Q: How does a small helical binder grip a patch that mixes greasy side chains with charges and backbone groups that water readily satisfies? That is the problem on the glutamate mutase sigma subunit from Porphyromonas.

Target: MESKKTTTGKASDITIVIGVIGADAHAVGNKIIDYALNDAGYHVINLGVMVSQEQYIEAAIETNADAILVSSMYGQGEIDCQGLRDKCNEAGLKGIPLFAGGNLVVGKQKFEDVLERFKKMGFDYVYPPGTPIETTIADIDKTFGIKR

Starting binder: QSKVEILVKLIKEKDEKEFIKAYKEYVKKGLKPYDVVDVFLYFAESDEELLDNLVTMYKIVKKNGLINDEMKKLFKIIFKELFDDDDDFDEVLN

The predicted pose of the binder on its target:
């Protein structure tokens, strides 16, 4: 990862790549997240829907992104996210913060079990359904030392 | 969260008076329009239900003089994703 970060305290210096992973075309949540991150002052690169792991990585390299935020709404998000951390590491994005949200819990699974599996895959923050976007923004703020 | 959930319940029940009371309180505490929309998204069982609830909420908030430019911009984005033709809903937004 190219180290561009000094502790500036400004969200506008932080670039976040977002999108909906896999064969998932649920655009509404992605549009809401895009709006919220821009409102918070972040520089958002929105890849839209049906995003492959390779597309996240290519965009992150091209834009010198500071974080990748993955959304999934259709129930296959855990499968679609397998291997993403390893691919990031191999592509020179070692340690890039990975966030996952949306509807990640399938069936009657407990979120705690889903969280554990995503953490083992290398995700830094994983959100249960219904988490306010302000919680995600606060976590991103803390990750990058954003002063408000 | 339990407080934001009440907003969805009040819209489903079409309790305009209690909805506006709760909505104003949450806005004073920093509730953003996108957090409201996200909660409706989370609790909706279909795109049709989401749309019905958001249109109802928008009309109530507009009727009470509480629509600002941020809310108009956000809801225009959302309605474009939920409808084939936004012209049918221009009256709701304006």
């Amino acid at each position: 990862m190219e180290s561009k970060k000094t502790t500036t305290g400004k969200a506008s210096d932080i670039t976040i790549v977002i999108g909906v992973i896999g064969a998932d075309a649920h655009a509404v949540g992605n549009k809401i997240i895009d709006y919220a991150l821009n409102d918070a002052g972040y520089h958002v690169i929105n890849l839209g829907v049906m995003v492959s792991q390779e597309q996240y990585i290519e965009a992150a390299i091209e834009t010198n992104a500071d974080a990748i935020l993955v959304s999934s709404m259709y129930g296959q998000g855990e499968i679609d996210c397998q291997g993403l951390r390893d691919k990031c590491n191999e592509a020179g994005l070692k340690g890039i913060p990975l966030f996952a949200g949306g509807n990640l819990v399938v069936g009657k699974q407990k979120f705690e079990d889903v969280l554990e599996r995503f953490k083992k895959m290398g995700f830094d923050y994983v959100y249960p359904p219904g988490t306010p976007i302000e919680t995600t923004i606060a976590d991103i703020d803390k990750t990058f030392g954003i002063k408000r | 969260q339990s407080k934001v959930e009440i907003l969805v319940k009040l819209i489903k029940e079409k309790d305009e008076k209690e909805f506006i009371k709760a909505y104003k309180e949450y806005v004073k505490k920093g509730l953003k329009p996108y957090d409201v929309v996200d909660v409706f998204l989370y609790f909706a069982e279909s795109d049709e239900e989401l749309l019905d609830n958001l249109v109802t909420m928008y009309k109530i908030v507009k009727k009470n003089g509480l629509i600002n430019d941020e809310m108009k911009k956000l809801f225009k984005i959302i309605f474009k994703e939920l409808f084939d033709d936004d012209d049918d809903f221009d009256e709701v937004l304006n």

A: It has to cover the nonpolar surface while giving polar groups suitable partners. The structures and binding effects here are computed, and none has been tested experimentally. Each step substitutes binder residues in the reference, the best design so far.

Q: The binder's loop residue K32 forms a salt bridge with target D39. Does K to Y at position 32 reduce affinity?

A: Yes, the prediction is that it does. Tyrosine touches target E134 instead, and binder I78 loses target V28. Giving up the charge pair probably hurts.

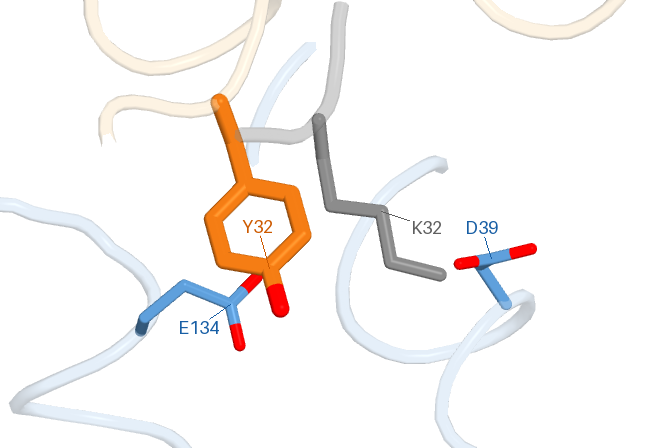
K to Y at position 32 near target D39 and E134, with the old side chain gray, the new one orange and target residues blue. Each close-up shows one of several predicted models, with close polar atoms joined by dashes; the text follows the consensus of the predictions, so the two can differ.

Q: Binder Y42 rests on target P129 and G130, while L50 grazes target V28. Do Y to D at position 42 and L to K at position 50 improve or spoil binding?

A: They tend to spoil it in the model. D42 only brushes target G130, and K50 has no lasting contact. Losing the ring may matter, but the effects can't be separated.

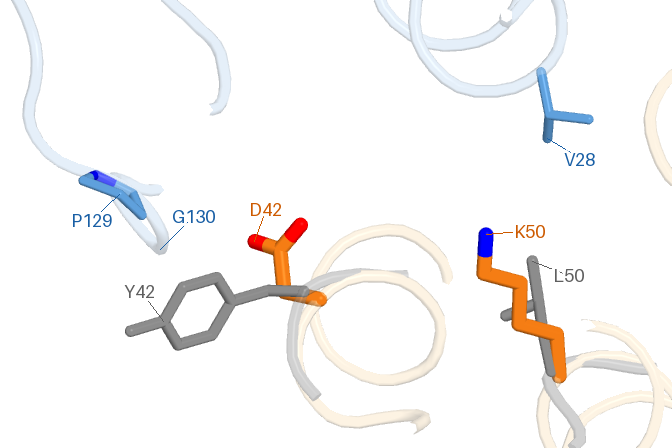
Y to D at position 42 and L to K at position 50, with target V28, P129 and G130.

Q: Binder Y34, in helix 3, lies against target Y35, A36, D39, I133 and E134, hydrogen bonding to E134. Is binding preserved with Y to F at position 34?

A: No, predicted binding falls sharply, and no reliable pose emerges. Phenylalanine lacks only the hydroxyl, which suggests that hydrogen bond is important.

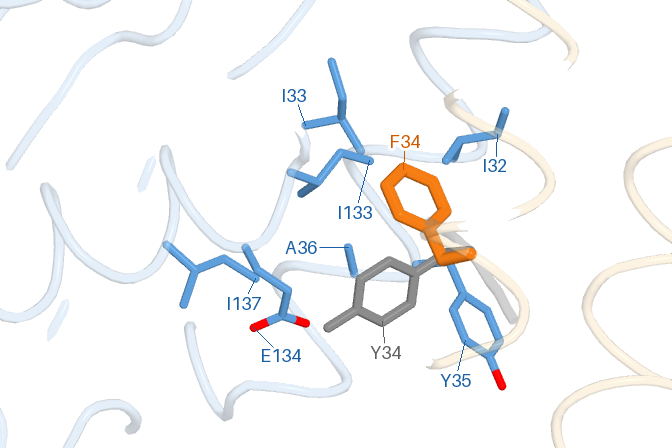
Y to F at position 34, laid onto the reference pose, near target Y35, I133 and E134.

Q: Binder D38 touches target I133, and L41 touches target V28. Do D to P at position 38 and L to Y at position 41 lower affinity?

A: Yes, computed affinity drops, and the placement is uncertain. Proline could disrupt helix 3, though either substitution may be responsible.

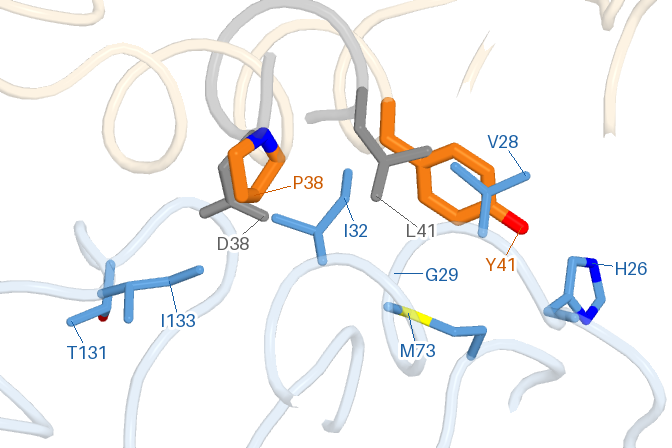
D to P at position 38 and L to Y at position 41, near target V28, I32 and I133.

Q: Binder L82, in helix 5, also meets target V28. Does L to N at position 82 help or harm?

A: It is expected to harm binding, and gives no dependable pose. A polar amide probably makes a poor neighbour for valine.

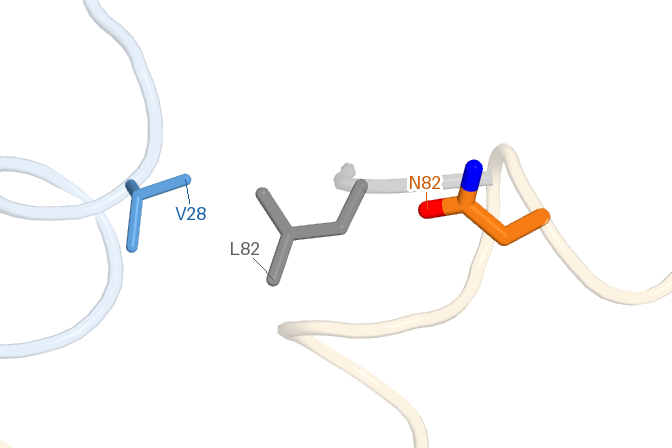
L to N at position 82, laid onto the reference pose, beside target V28.

Q: Binder V37 contacts target I32, and L74 contacts target Y35. Does binding survive V to I at position 37 with L to R at position 74?

A: It is predicted to be much weaker, with no settled pose. Crowding or a buried charge could each be the cause.

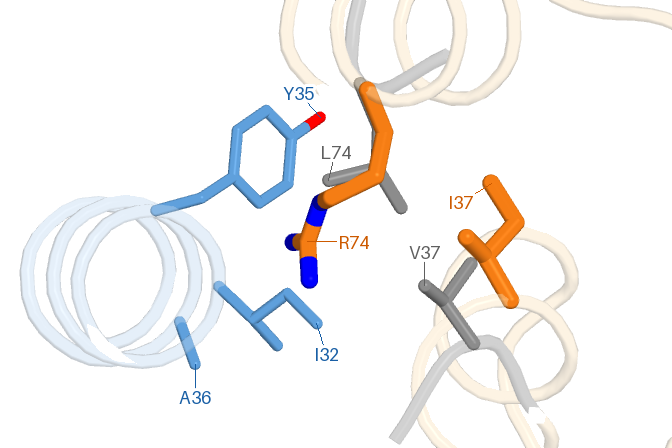
V to I at position 37 and L to R at position 74, laid onto the reference pose, near target I32 and Y35.

Q: Binder L41 touches target V28, while E70 makes a backbone hydrogen bond with target Y35 and sits near the like-charged D39. Do L to M at position 41 and E to L at position 70 reduce affinity?

A: Yes, modelled affinity declines. With the pose uncertain, contacts can't explain why.

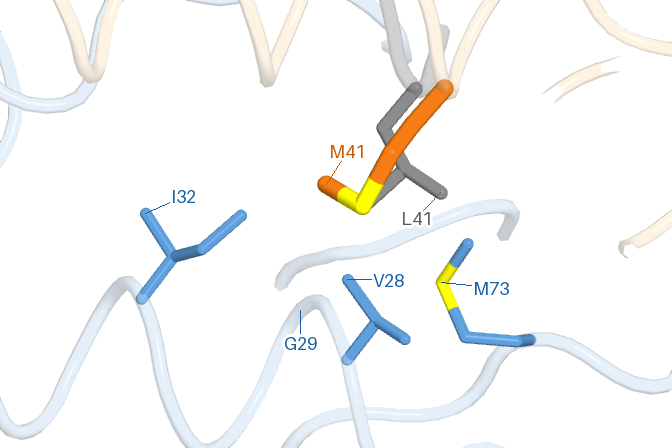
L to M at position 41, near target V28, I32 and M73.

Q: Binder V39, in helix 3, has no stable target contact. Does V to Q at position 39 improve or spoil binding?

A: It improves predicted binding and becomes the reference. Glutamine hydrogen bonds to the backbone of target G130, and binder D35 gains contacts with target I133 and E134. The longer, polar side chain seems to reach a partner valine cannot.

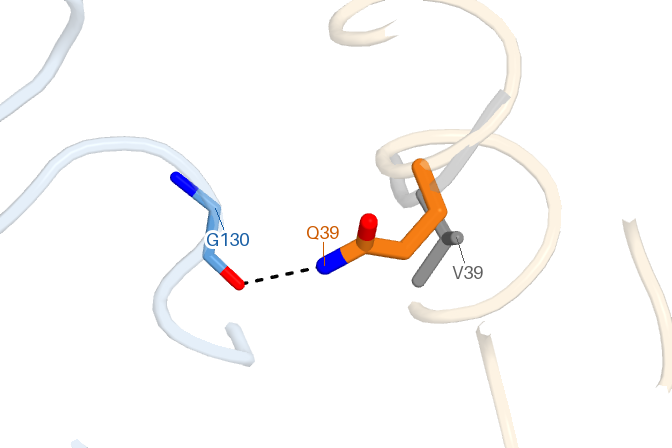
V to Q at position 39, beside target G130.

Q: Binder E81 now leans on target K31 and forms a salt bridge with it. Is binding preserved with E to R at position 81?

A: No, the expected loss is large, and the binder finds no clear placement. Attraction to the lysine presumably becomes repulsion.

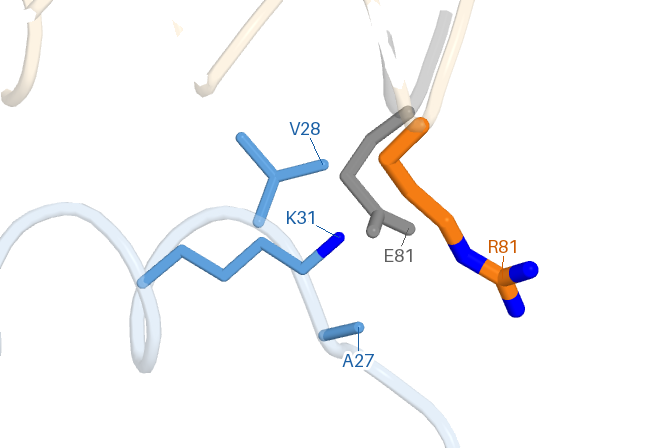
E to R at position 81, near target A27, V28 and K31.

Q: With binder L41 on target V28 and E81 paired with target K31, do L to Y at position 41 and E to M at position 81 weaken binding?

A: Yes, greatly, the model predicts. Y41 reaches target V28, G29, I32 and M73, and M81 touches target A27, V28 and K31. Broader contact may not repay the lost salt bridge, though neither substitution is isolated.

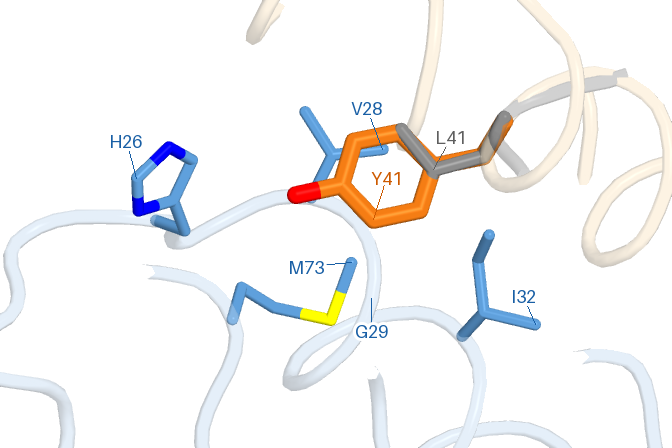
L to Y at position 41, near target V28, G29, I32 and M73.

Q: Binder Y34 still spans the target from Y35 to E134. Does Y to V at position 34 help or harm?

A: It harms computed binding. Valine keeps only target Y35, and binder D35 loses target P132 and I133. A short side chain apparently cannot bridge the two target helices.

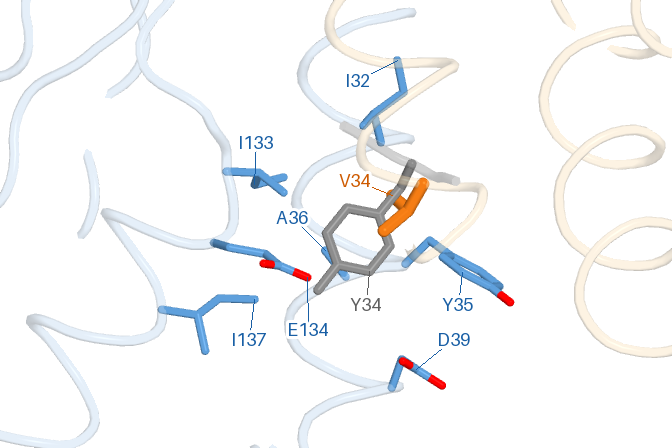
Y to V at position 34, near target Y35, I133 and E134.

Q: Is binding preserved when Y to M at position 34 puts a flexible chain in place of that bridging ring?

A: No, it is predicted to fall steeply, without a trustworthy pose. Methionine has length, but lacks the ring and hydroxyl this spot seems to need.

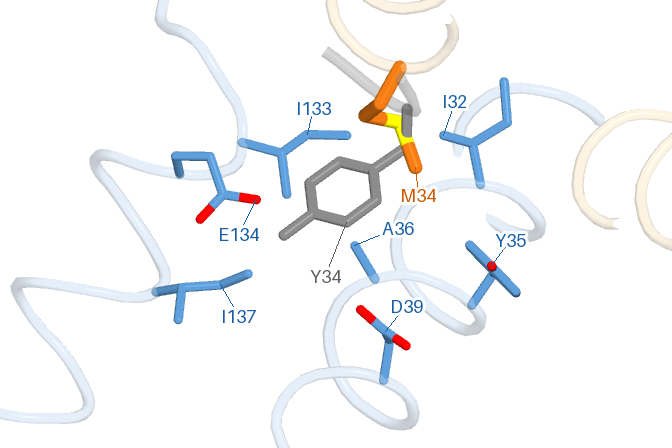
Y to M at position 34, near target A36, I133 and E134.

Q: Tyrosine there hydrogen bonds to target E134, and serine also has a hydroxyl. Does Y to S at position 34 reduce affinity?

A: Yes, modelled affinity drops heavily and the pose is unresolved. The hydroxyl probably needs the ring's reach. Why valine fares less badly is unclear.

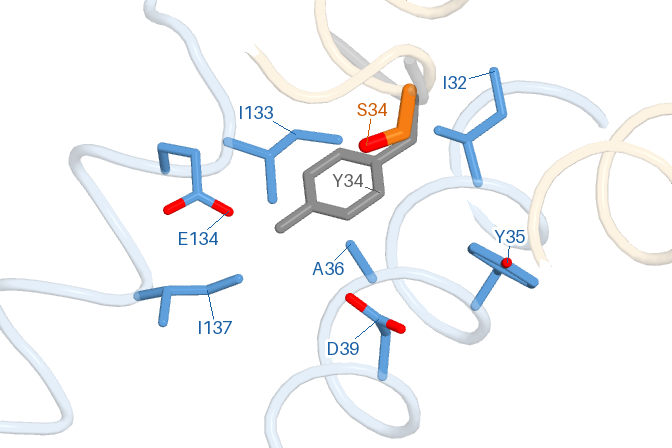
Y to S at position 34, laid onto the reference pose, near target Y35 and E134.

Q: Binder D38 touches target I133. Does D to Y at position 38 improve or spoil binding?

A: The prediction improves, making this the reference. Y38 covers target G29, I32, I33 and I133, and binder Y42 gains target M73 and N103, though binder V37 and K73 lose contacts. A ring likely suits this greasy patch better than a carboxylate.

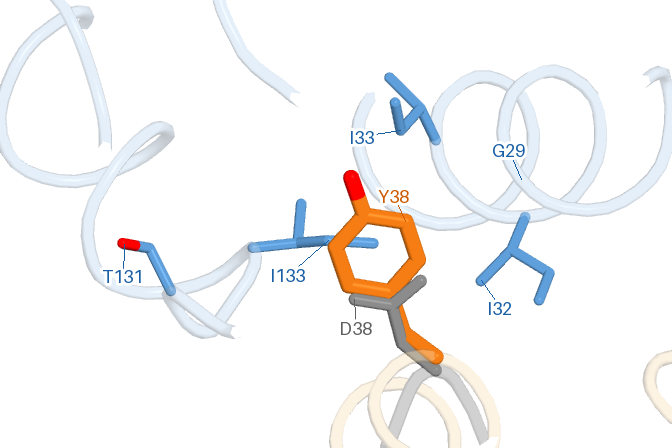
D to Y at position 38, near target G29, I32, I33 and I133.

Q: Binder Y42 now lies across target M73, G102, N103, P129 and G130. Does binding hold with Y to G at position 42?

A: No, it is expected to weaken. Glycine keeps no lasting contact, leaving those loops uncovered, and may also loosen the helix.

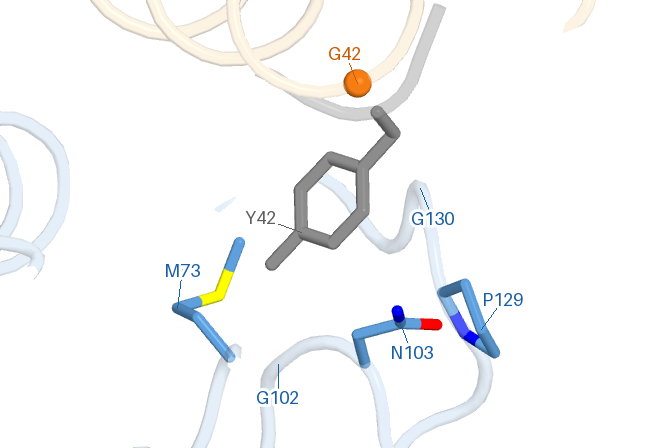
Y to G at position 42, near target M73, N103 and P129.

Q: Binder E5 and V8, in helix 1, make no stable target contact. Do E to Q at position 5 and V to A at position 8 lower affinity?

A: No, they raise predicted affinity, and both join the reference. Neither engages the target. Binder K73 regains target Y35, but contacts don't readily explain the gain.

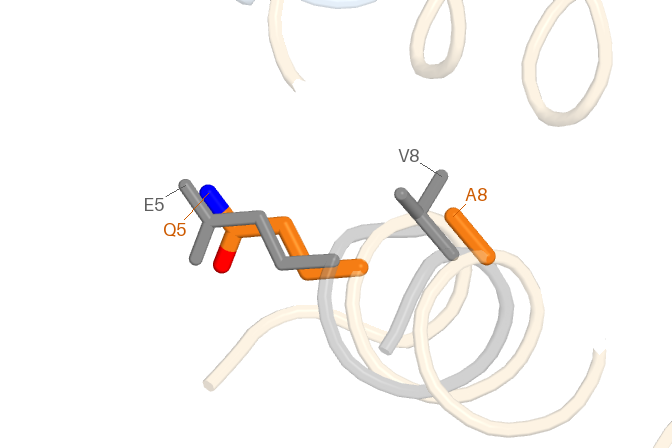
E to Q at position 5 and V to A at position 8, with no target residue close enough to draw.

Q: Binder Y34 bridges the target's helices, and Y42 covers its loops. Do Y to I at position 34 and Y to W at position 42 help or harm?

A: They badly harm computed binding. W42 keeps the same partners, while I34 touches target I32, Y35 and A36 but loses D39, I133 and E134. The earlier substitutions make position 34 the likelier cause, without clearing tryptophan.

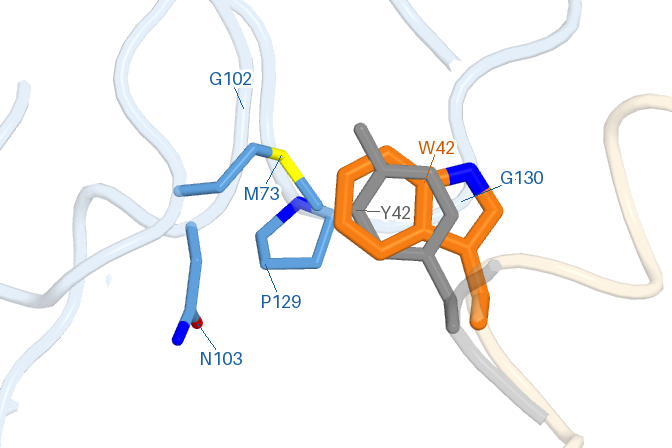
Y to W at position 42, near target M73, N103 and P129.

Q: Binder L31, in a loop, has no steady contact, and E70 keeps its backbone hydrogen bond with target Y35, near D39. Is binding preserved with L to G at position 31 and E to D at position 70?

A: Preserved and improved in the model, so both are kept. G31 stays out of contact, D70 keeps the bond and the nearby like charge, and binder Y38 loses target G29. These contacts leave the improvement unexplained.

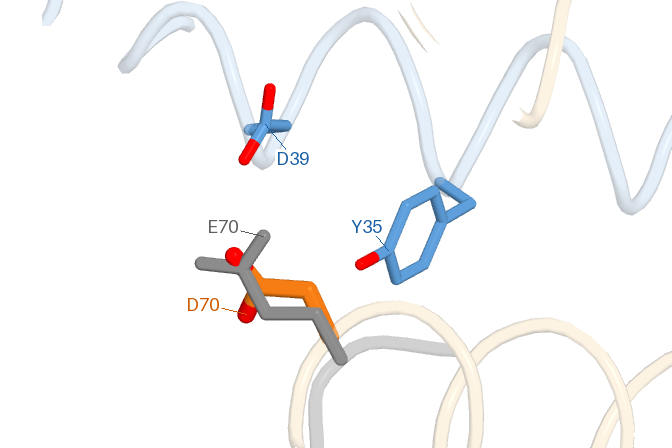
E to D at position 70, near target Y35 and D39.

Q: Which design comes out best?

A: That one, with Q5, A8, G31, Y38, Q39 and D70. It has a confidently modelled interface and far better predicted binding than the start.

Final binder: QSKVQILAKLIKEKDEKEFIKAYKEYVKKGGKPYDVVYQFLYFAESDEELLDNLVTMYKIVKKNGLINDDMKKLFKIIFKELFDDDDDFDEVLN

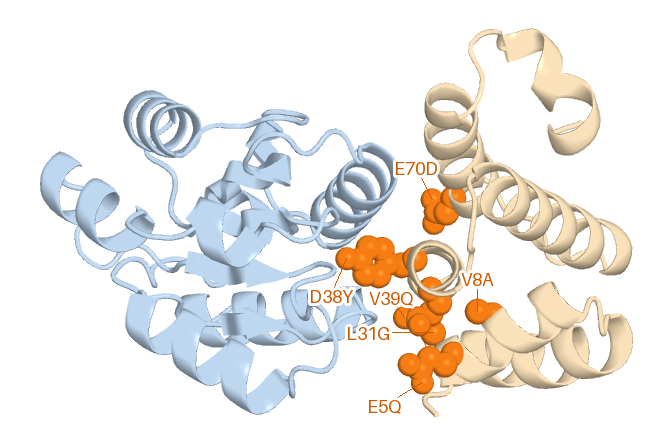
The final complex, with the target pale blue, the binder pale orange and side chains that differ from the start as orange spheres.

Q: What does this target want from a binder?

A: The predictions favor a helix 3 carrying tyrosine at 34 to bridge target Y35, I133 and E134, tyrosine at 38 over target I32, I33 and I133, a ring at 42 across the loops, and glutamine at 39 for the target's G130 backbone. Around these, they favor leucines at 41 and 82 against target V28, lysine at 32 facing target D39, and glutamate at 81 beside target K31. They argue against replacing Y34, stripping the side chain from 42, making 82 polar or making 81 positive.